# Supplementary Note: Sequence Determinants of a Designed Minibinder Against SarZ

## The target surface and the starting design

The binder covers a broad, mostly greasy surface on the helices of SarZ from Eubacterium, an HTH-type transcriptional regulator. Charged residues of both signs fringe this surface, so a binder can combine buried hydrophobic side chains with salt bridges at the rim. All structures and all effects on binding given here are computed, not measured in an experiment.

Target sequence: MYIDQVLKFADILIDYVRHVTTEIDALFADVLSDNGLTILQSRVLTEVKHANTITIGALADTLKLNKANVSNMCKKLAQAGFLNRFRDKNDERVVLVSLTEKGQETLKEIDRVIQSRYAQVMENTPPEDFEALQTGMDTIEALLARMHEANQNSKKEEHADE

Starting binder, 63 residues: FKERIEKNKKLRKELFKDLKKGSFETMLRLKDLLVFDLAEYIAEVFPNEETKEFLKELYEKRR

Backbone model:
Amino acid sequence: MYIDQVLKFADILIDYVRHVTTEIDALFADVLSDNGLTILQSRVLTEVKHANTITIGALADTLKLNKANVSNMCKKLAQAGFLNRFRDKNDERVVLVSLTEKGQETLKEIDRVIQSRYAQVMENTPPEDFEALQTGMDTIEALLARMHEANQNSKKEEHADE
Amino acid sequence: FKERIEKNKKLRKELFKDLKKGSFETMLRLKDLLVFDLAEYIAEVFPNEETKEFLKELYEKRR
Repeated sequence: MYIDQVLKFADILIDYVRHVTTEIDALFADVLSDNGLTILQSRVLTEVKHANTITIGALADTLKLNKANVSNMCKKLAQAGFLNRFRDKNDERVVLVSLTEKGQETLKEIDRVIQSRYAQVMENTPPEDFEALQTGMDTIEALLARMHEANQNSKKEEHADE
Repeated sequence: FKERIEKNKKLRKELFKDLKKGSFETMLRLKDLLVFDLAEYIAEVFPNEETKEFLKELYEKRR
């Protein structure tokens, strides 16, 4: 009854996330492969670019990834010439990364290809479509926030201590 | 949770302003909000083994 509707809603959202992930990744896959990068490696490089210099720990936190996996990925990216890896002058236990010239030039090239390929589609898309996307995301998140609050209130009533 | 949603709403607004340029960084950051942050919200609202395994799968197949 109500439980079935709630589970169907969760399933609809899960299926949507899976589908959107696949389609977004498909937009970039060939240009990244041509540059010797996976999507996750590119995501790492873009975060390092944004931060200029960042610790492995902070990078892992930002990307919501396991620190050991990020450390290994950064080693591979450094071996391929995309990153500098170095220890903090003030604390040699801390490993920092920054983009090499090759890393910066590679991201610039990827960005130019992506812009050339998709900019006209984005330019021709009616502004109301972007507004509808934002409204849809706001609505989904507002609904999830209300459901989250209802869960918290149920826990308070069950425990009475709160 | 409420704080995270409001923070993401602000970031989402900024990214949509830049989206017309079609920049790679903007598209990747929007993917994070549209896909991974949403998946985390789903798993927090419906905290069962299926949604938690979905989230783990999603992050592992991130590539």

Three binder helices make the contacts. Helix 1 runs along the target's F130, Q134, M137, D138 and E141. Helix 2 places F24 among the target's F28, L32, I110 and D111, and its far end reaches L144 and H148. Helix 3 lies near the target's I14, V17 and R18. Each mutant below is compared with the template, meaning the best design so far; at first this is the starting design.

## 1. F54→L, R63→A

The joint mutation F54→L and R63→A seems not to matter for predicted binding, and the template is kept. On helix 3, L54 packs on the same target residues as F54 did: I14, V17 and R18. At the C-terminal end, R63 packs on the target's I39, whereas A63 only grazes L40. Leucine is probably an adequate greasy substitute for phenylalanine here.

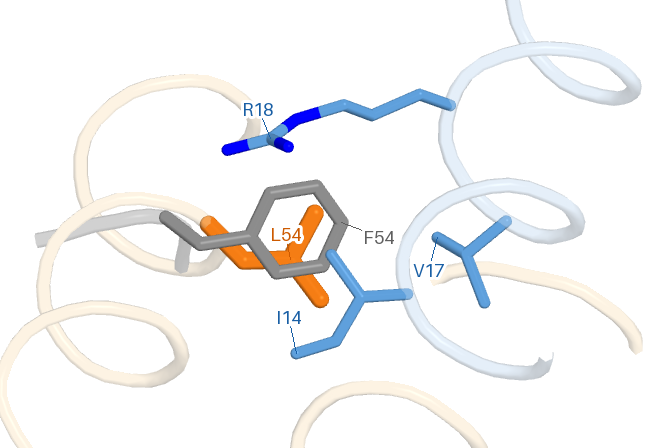
Close-up of F54→L, with the old side chain in gray, the new one in orange and the target's I14, V17 and R18 in blue. Here and below, any dashes link polar atoms that lie close in one sampled model; the text counts only contacts that most of the models share.

## 2. F16→V, K21→M, R62→Y, R63→K

The variant with F16→V, K21→M, R62→Y and R63→K is predicted to bind about as strongly as the template, which stays unchanged. On helix 1, V16 still packs on the target's F130 and Q134 but loses L133, while M21 gains a backbone H-bond to Q115. At the C-terminus, Y62 gives up L40 and an H-bond to the backbone of L63, and packs on T21 instead. K63 trades I39 for L63 and a backbone H-bond to R43. Gains and losses may simply offset each other.

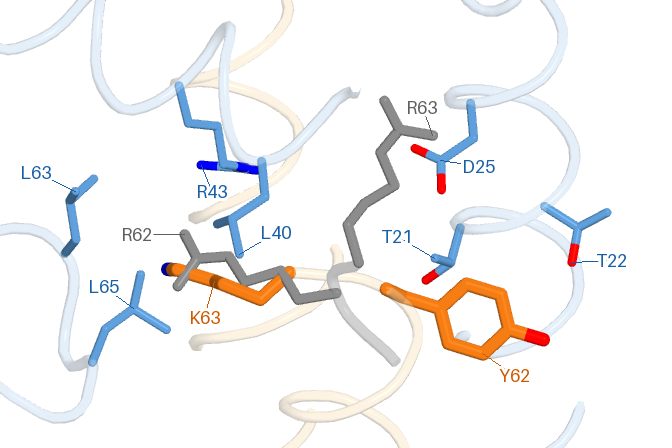
Close-up of R62→Y and R63→K, the old binder laid onto the new pose, with the target's T21, T22, D25, L40, R43, L63 and L65.

## 3. L34→M, E53→K, F54→L, R63→A

Predicted affinity for the variant with L34→M, E53→K, F54→L and R63→A goes up, and all four mutations enter the template. M34, on helix 2, packs on the target's M137 just as L34 did. On helix 3, E53 has no steady contact and K53 merely brushes R18; L54 again covers I14, V17 and R18. F54→L and R63→A make little difference as a pair in mutant 1, so the gain probably depends on L34→M, E53→K or both. The contacts do not show how.

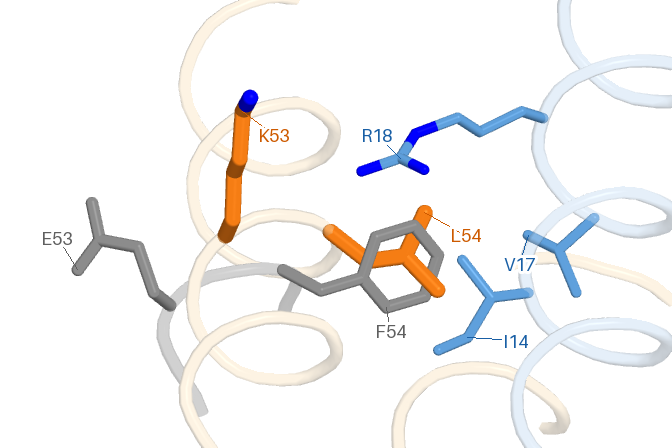
Close-up of E53→K and F54→L, with the target's I14, V17 and R18.

## 4. R12→A, F16→W, F24→Y, E44→R

The model estimates that R12→A, F16→W, F24→Y and E44→R together diminish binding, so the template stands. R12 packs on the target's M137 and forms salt bridges with D138 and E141; A12 retains only marginal contact. W16 keeps F16's packing on F130, L133 and Q134 and adds an H-bond to Q134. Y24 gains an H-bond to S42 but loses contact with T46. Position 44 has little contact either way. The lost charge pairing at R12 is a plausible cause, though not an isolated one.

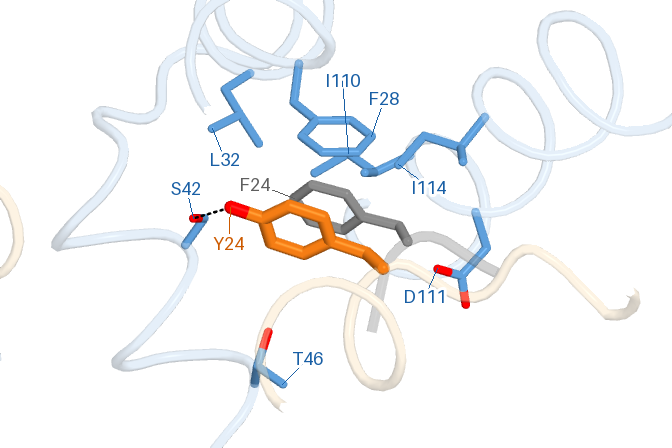
Close-up of F24→Y, with the target's F28, L32, S42, T46, I110, D111 and I114.

## 5. R12→F, R29→Q, F46→H, L58→F

For the variant with R12→F, R29→Q, F46→H and L58→F, predicted binding probably deteriorates by a large margin, and the template is retained. In the template, R12 pairs with the target's D138 and E141, F46 packs on V6, F9, A10 and M147, L58 packs on T21, and R29 sits near the like-charged R43. The mutant's placement on the target is too uncertain for its new contacts to be read, so the loss cannot be assigned to any one mutation.

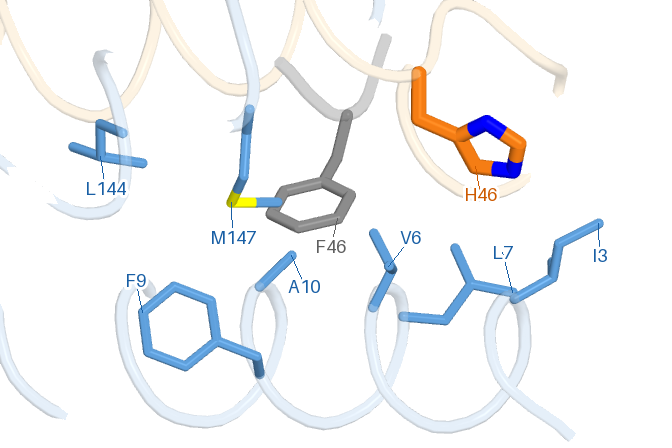
Close-up of F46→H, with the target's I3, V6, L7, F9, A10, L144 and M147.

## 6. D37→P, L55→P

Carrying D37→P and L55→P, the modelled complex appears more stable than the template, and both prolines are carried forward. D37, on helix 2, gives up a salt bridge with the target's K64, and P37 touches nothing steadily. Position 55, on helix 3, has no steady contact before or after. The direct contacts therefore do not explain the gain.

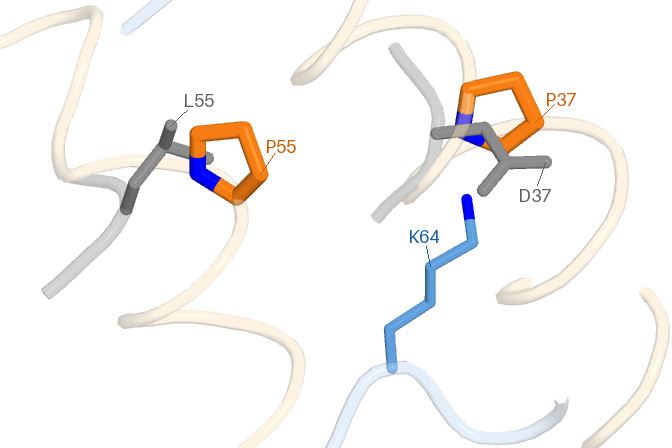
Close-up of D37→P and L55→P, with the target's K64.

## 7. F24→T, A39→W

The pair F24→T and A39→W seems to hurt predicted binding badly, and the template is unchanged. F24 packs on the target's F28, L32, S42, I110, D111 and I114. T24 loses this packing, keeping the backbone H-bond to D111 and adding a side-chain one. W39 gains packing on V17 and R18, where A39 has only slight contact. A small polar side chain probably cannot replace the buried aromatic ring.

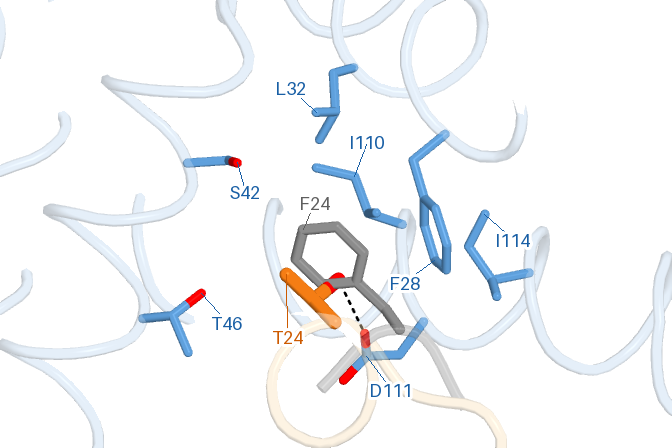
Close-up of F24→T, with the target's F28, L32, S42, T46, I110, D111 and I114.

## 8. F1→N, F16→N, K31→F, F36→A

The variant with F1→N, F16→N, K31→F and F36→A is predicted to bind far less strongly than the template, which remains in place. N1 nearly loses the target's L144, A145 and H148. N16 forms H-bonds to E131 and Q134 but no longer packs on F130 or L133. F31 packs on T21, giving up K31's salt bridge with D25, and A36 drops F36's contact with R43. Loss of greasy surface is a likely contributor, shared among several positions.

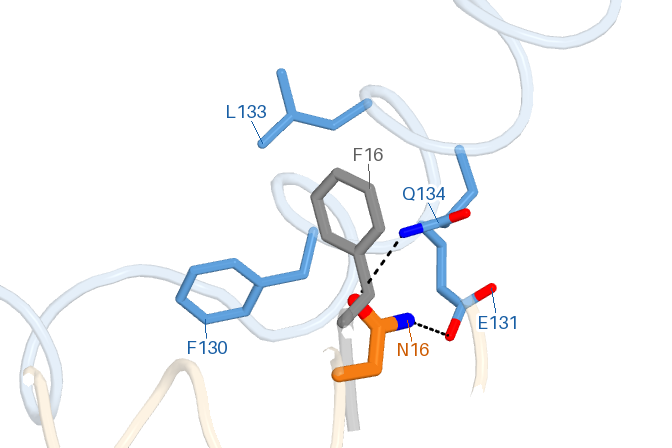
Close-up of F16→N, with the target's F130, E131, L133 and Q134.

## 9. V45→I, L58→V

Predicted affinity for the variant with V45→I and L58→V goes down, and the template holds. V45, at the end of helix 2, packs on the target's L144, M147 and H148 and makes a backbone H-bond to N151. I45 keeps L144 and H148 but loses M147 and the H-bond. On helix 3, V58 only skims V17 and T21, where L58 packs on V17, R18 and T21. Either change could contribute to the loss.

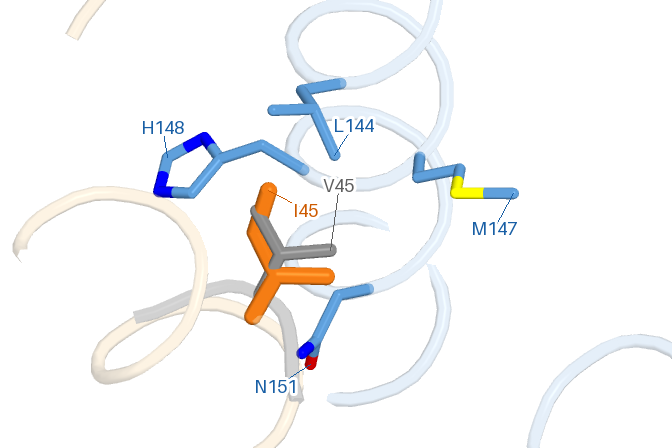
Close-up of V45→I, with the target's L144, M147, H148 and N151.

## 10. M34→S, E60→S

The model estimates that M34→S and E60→S leave binding about the same, and neither is adopted. S34 still packs on the target's M137, as M34 does. E60, on helix 3, packs on L65, while S60 has only faint contact with L40 and L65. Both positions appear tolerant, at least in this combination.

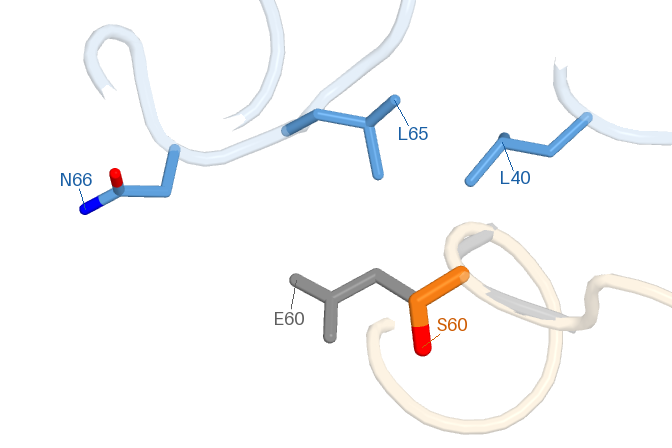
Close-up of E60→S, with the target's L40, L65 and N66.

## 11. D32→E, L33→A

For the variant with D32→E and L33→A, predicted binding probably improves, and both mutations join the template. D32, on helix 2, has no steady contact in the current template; E32 packs on the target's R43 and forms a salt bridge with it. Position 33 has no steady contact before or after. The longer acidic side chain plausibly helps by pairing with R43, though L33→A is not tested separately.

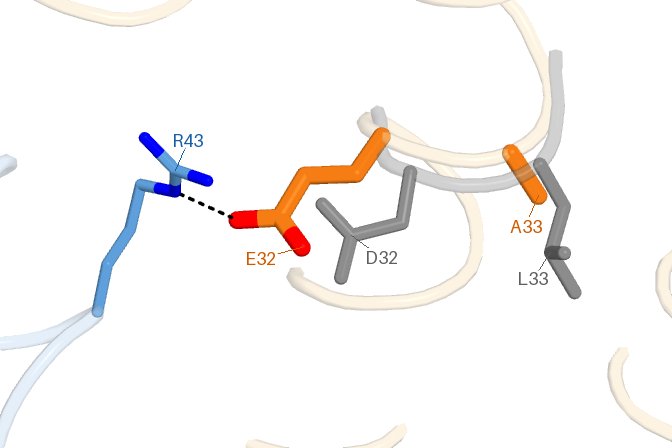
Close-up of D32→E and L33→A, with the target's R43.

## 12. R12→E, K13→E

Carrying R12→E and K13→E, the modelled complex appears less stable than the template, which is kept. R12 packs on the target's M137 and forms salt bridges with D138 and E141. E12 instead places a negative charge close to those two acids. Position 13 barely meets Q134 in either form. Repulsion at position 12 is the likelier explanation.

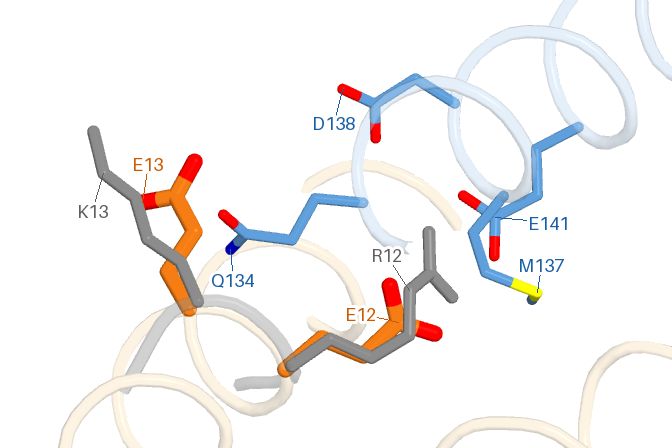
Close-up of R12→E and K13→E, with the target's Q134, M137, D138 and E141.

## 13. K9→R, R12→T, A39→G, V45→I

The combination K9→R, R12→T, A39→G and V45→I seems to hurt predicted binding, and the template is unaltered. R9 keeps K9's packing on the target's D138 and adds a salt bridge. T12 still packs on M137 and gains an H-bond to Q134, but loses the salt bridges with D138 and E141. G39 drops a slight contact with V17. I45 again lacks M147 and the backbone H-bond to N151. The losses at 12 and 45 may outweigh the gain at 9.

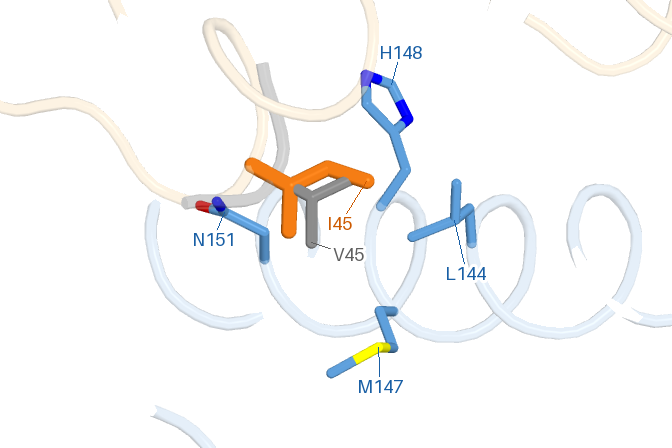
Close-up of V45→I, with the target's L144, M147, H148 and N151.

## 14. R12→Q, E40→V

The variant with R12→Q and E40→V is predicted to bind far less strongly than the template, which stays. Q12 keeps an H-bond to the target's E141 but loses M137 and both salt bridges. On helix 2, V40 gives up E40's salt bridge with K64 and finds no steady contact. Losing charge pairing at both positions probably contributes.

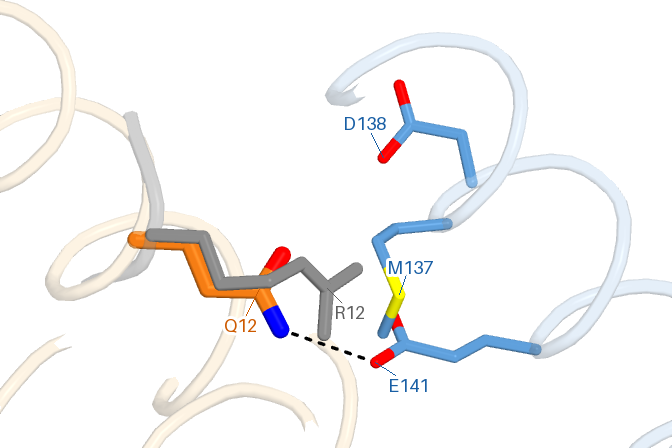
Close-up of R12→Q, with the target's M137, D138 and E141.

## 15. L19→E, A39→V

Predicted affinity for the variant with L19→E and A39→V goes down sharply, and the template is preserved. L19, on helix 1, packs on the target's M122 and F130; E19 has no steady contact, though the binder's K21 moves onto both residues. V39 gains packing on V17. A charged side chain is probably a poor substitute for leucine at this greasy spot.

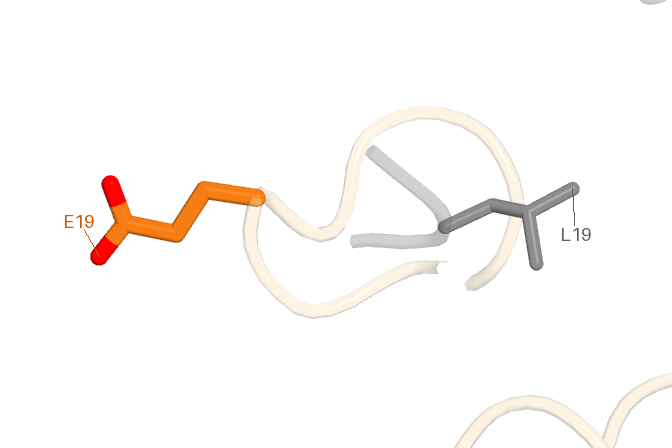
Close-up of L19→E, the old binder laid onto the new pose, with no target residue close enough to be drawn.

## 16. G22→L, E57→K

The model estimates that G22→L and E57→K diminish binding, so the template is again retained. L22, in the loop between helices 1 and 2, adds packing on the target's Q115, Y118, A119 and M122. On helix 3, K57 replaces E57's salt bridge with R18 by a like-charge approach. That repulsion may outweigh the added packing, but the two effects are not separated.

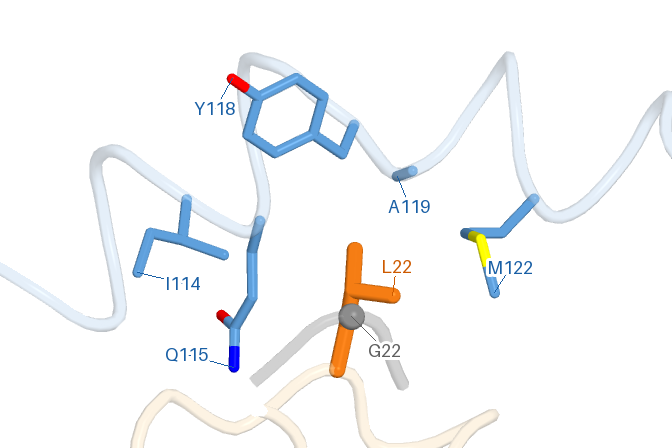
Close-up of G22→L, with the target's I114, Q115, Y118, A119 and M122.

## The final design

The best design is the template from mutant 11. It carries D32→E, L33→A, L34→M, D37→P, E53→K, F54→L, L55→P and R63→A, and is predicted to bind far more strongly than the starting design.

Final binder: FKERIEKNKKLRKELFKDLKKGSFETMLRLKEAMVFPLAEYIAEVFPNEETKKLPKELYEKRA

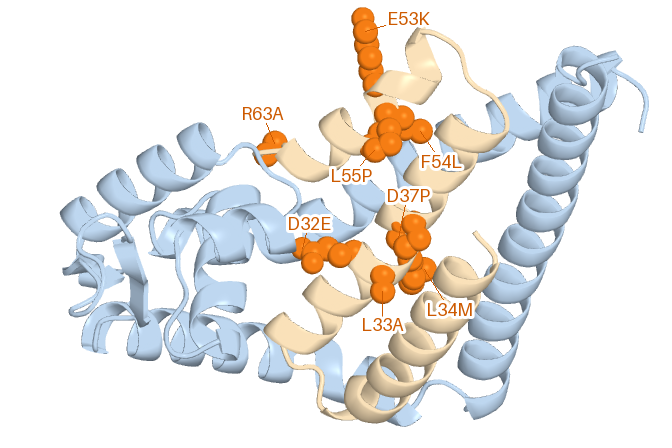
The whole final complex, with the target in pale blue, the binder in pale orange and the side chains that differ from the start as orange spheres.

## What this target wants from a binder

The predictions favor a greasy core with charges matched around it. Position 24 calls for a large aromatic side chain among the target's F28, L32, I110 and I114: threonine appears in a far weaker mutant, and tyrosine in a weaker one. Position 19 favors a hydrophobic residue against M122 and F130. Position 16 seems more flexible, since valine is tolerated; asparagine and tryptophan occur only in losing combinations. At position 54, leucine serves about as well as phenylalanine.

At the rim, arginine at position 12 suits the target's D138 and E141. Alanine, phenylalanine, glutamate, threonine and glutamine all appear there in weaker mutants, though always alongside other changes. Acidic residues suit positions 32, 40 and 57, facing R43, K64 and R18 respectively. Valine is the safer choice at position 45, as both mutants with isoleucine lose the H-bond to N151 and score no gain.

The predictions advise against placing like charges together, putting polar or charged side chains in the greasy core, and assuming that more contact means tighter binding. Some favorable changes, notably the prolines at 37 and 55, have no visible explanation at the interface and are best treated as empirical.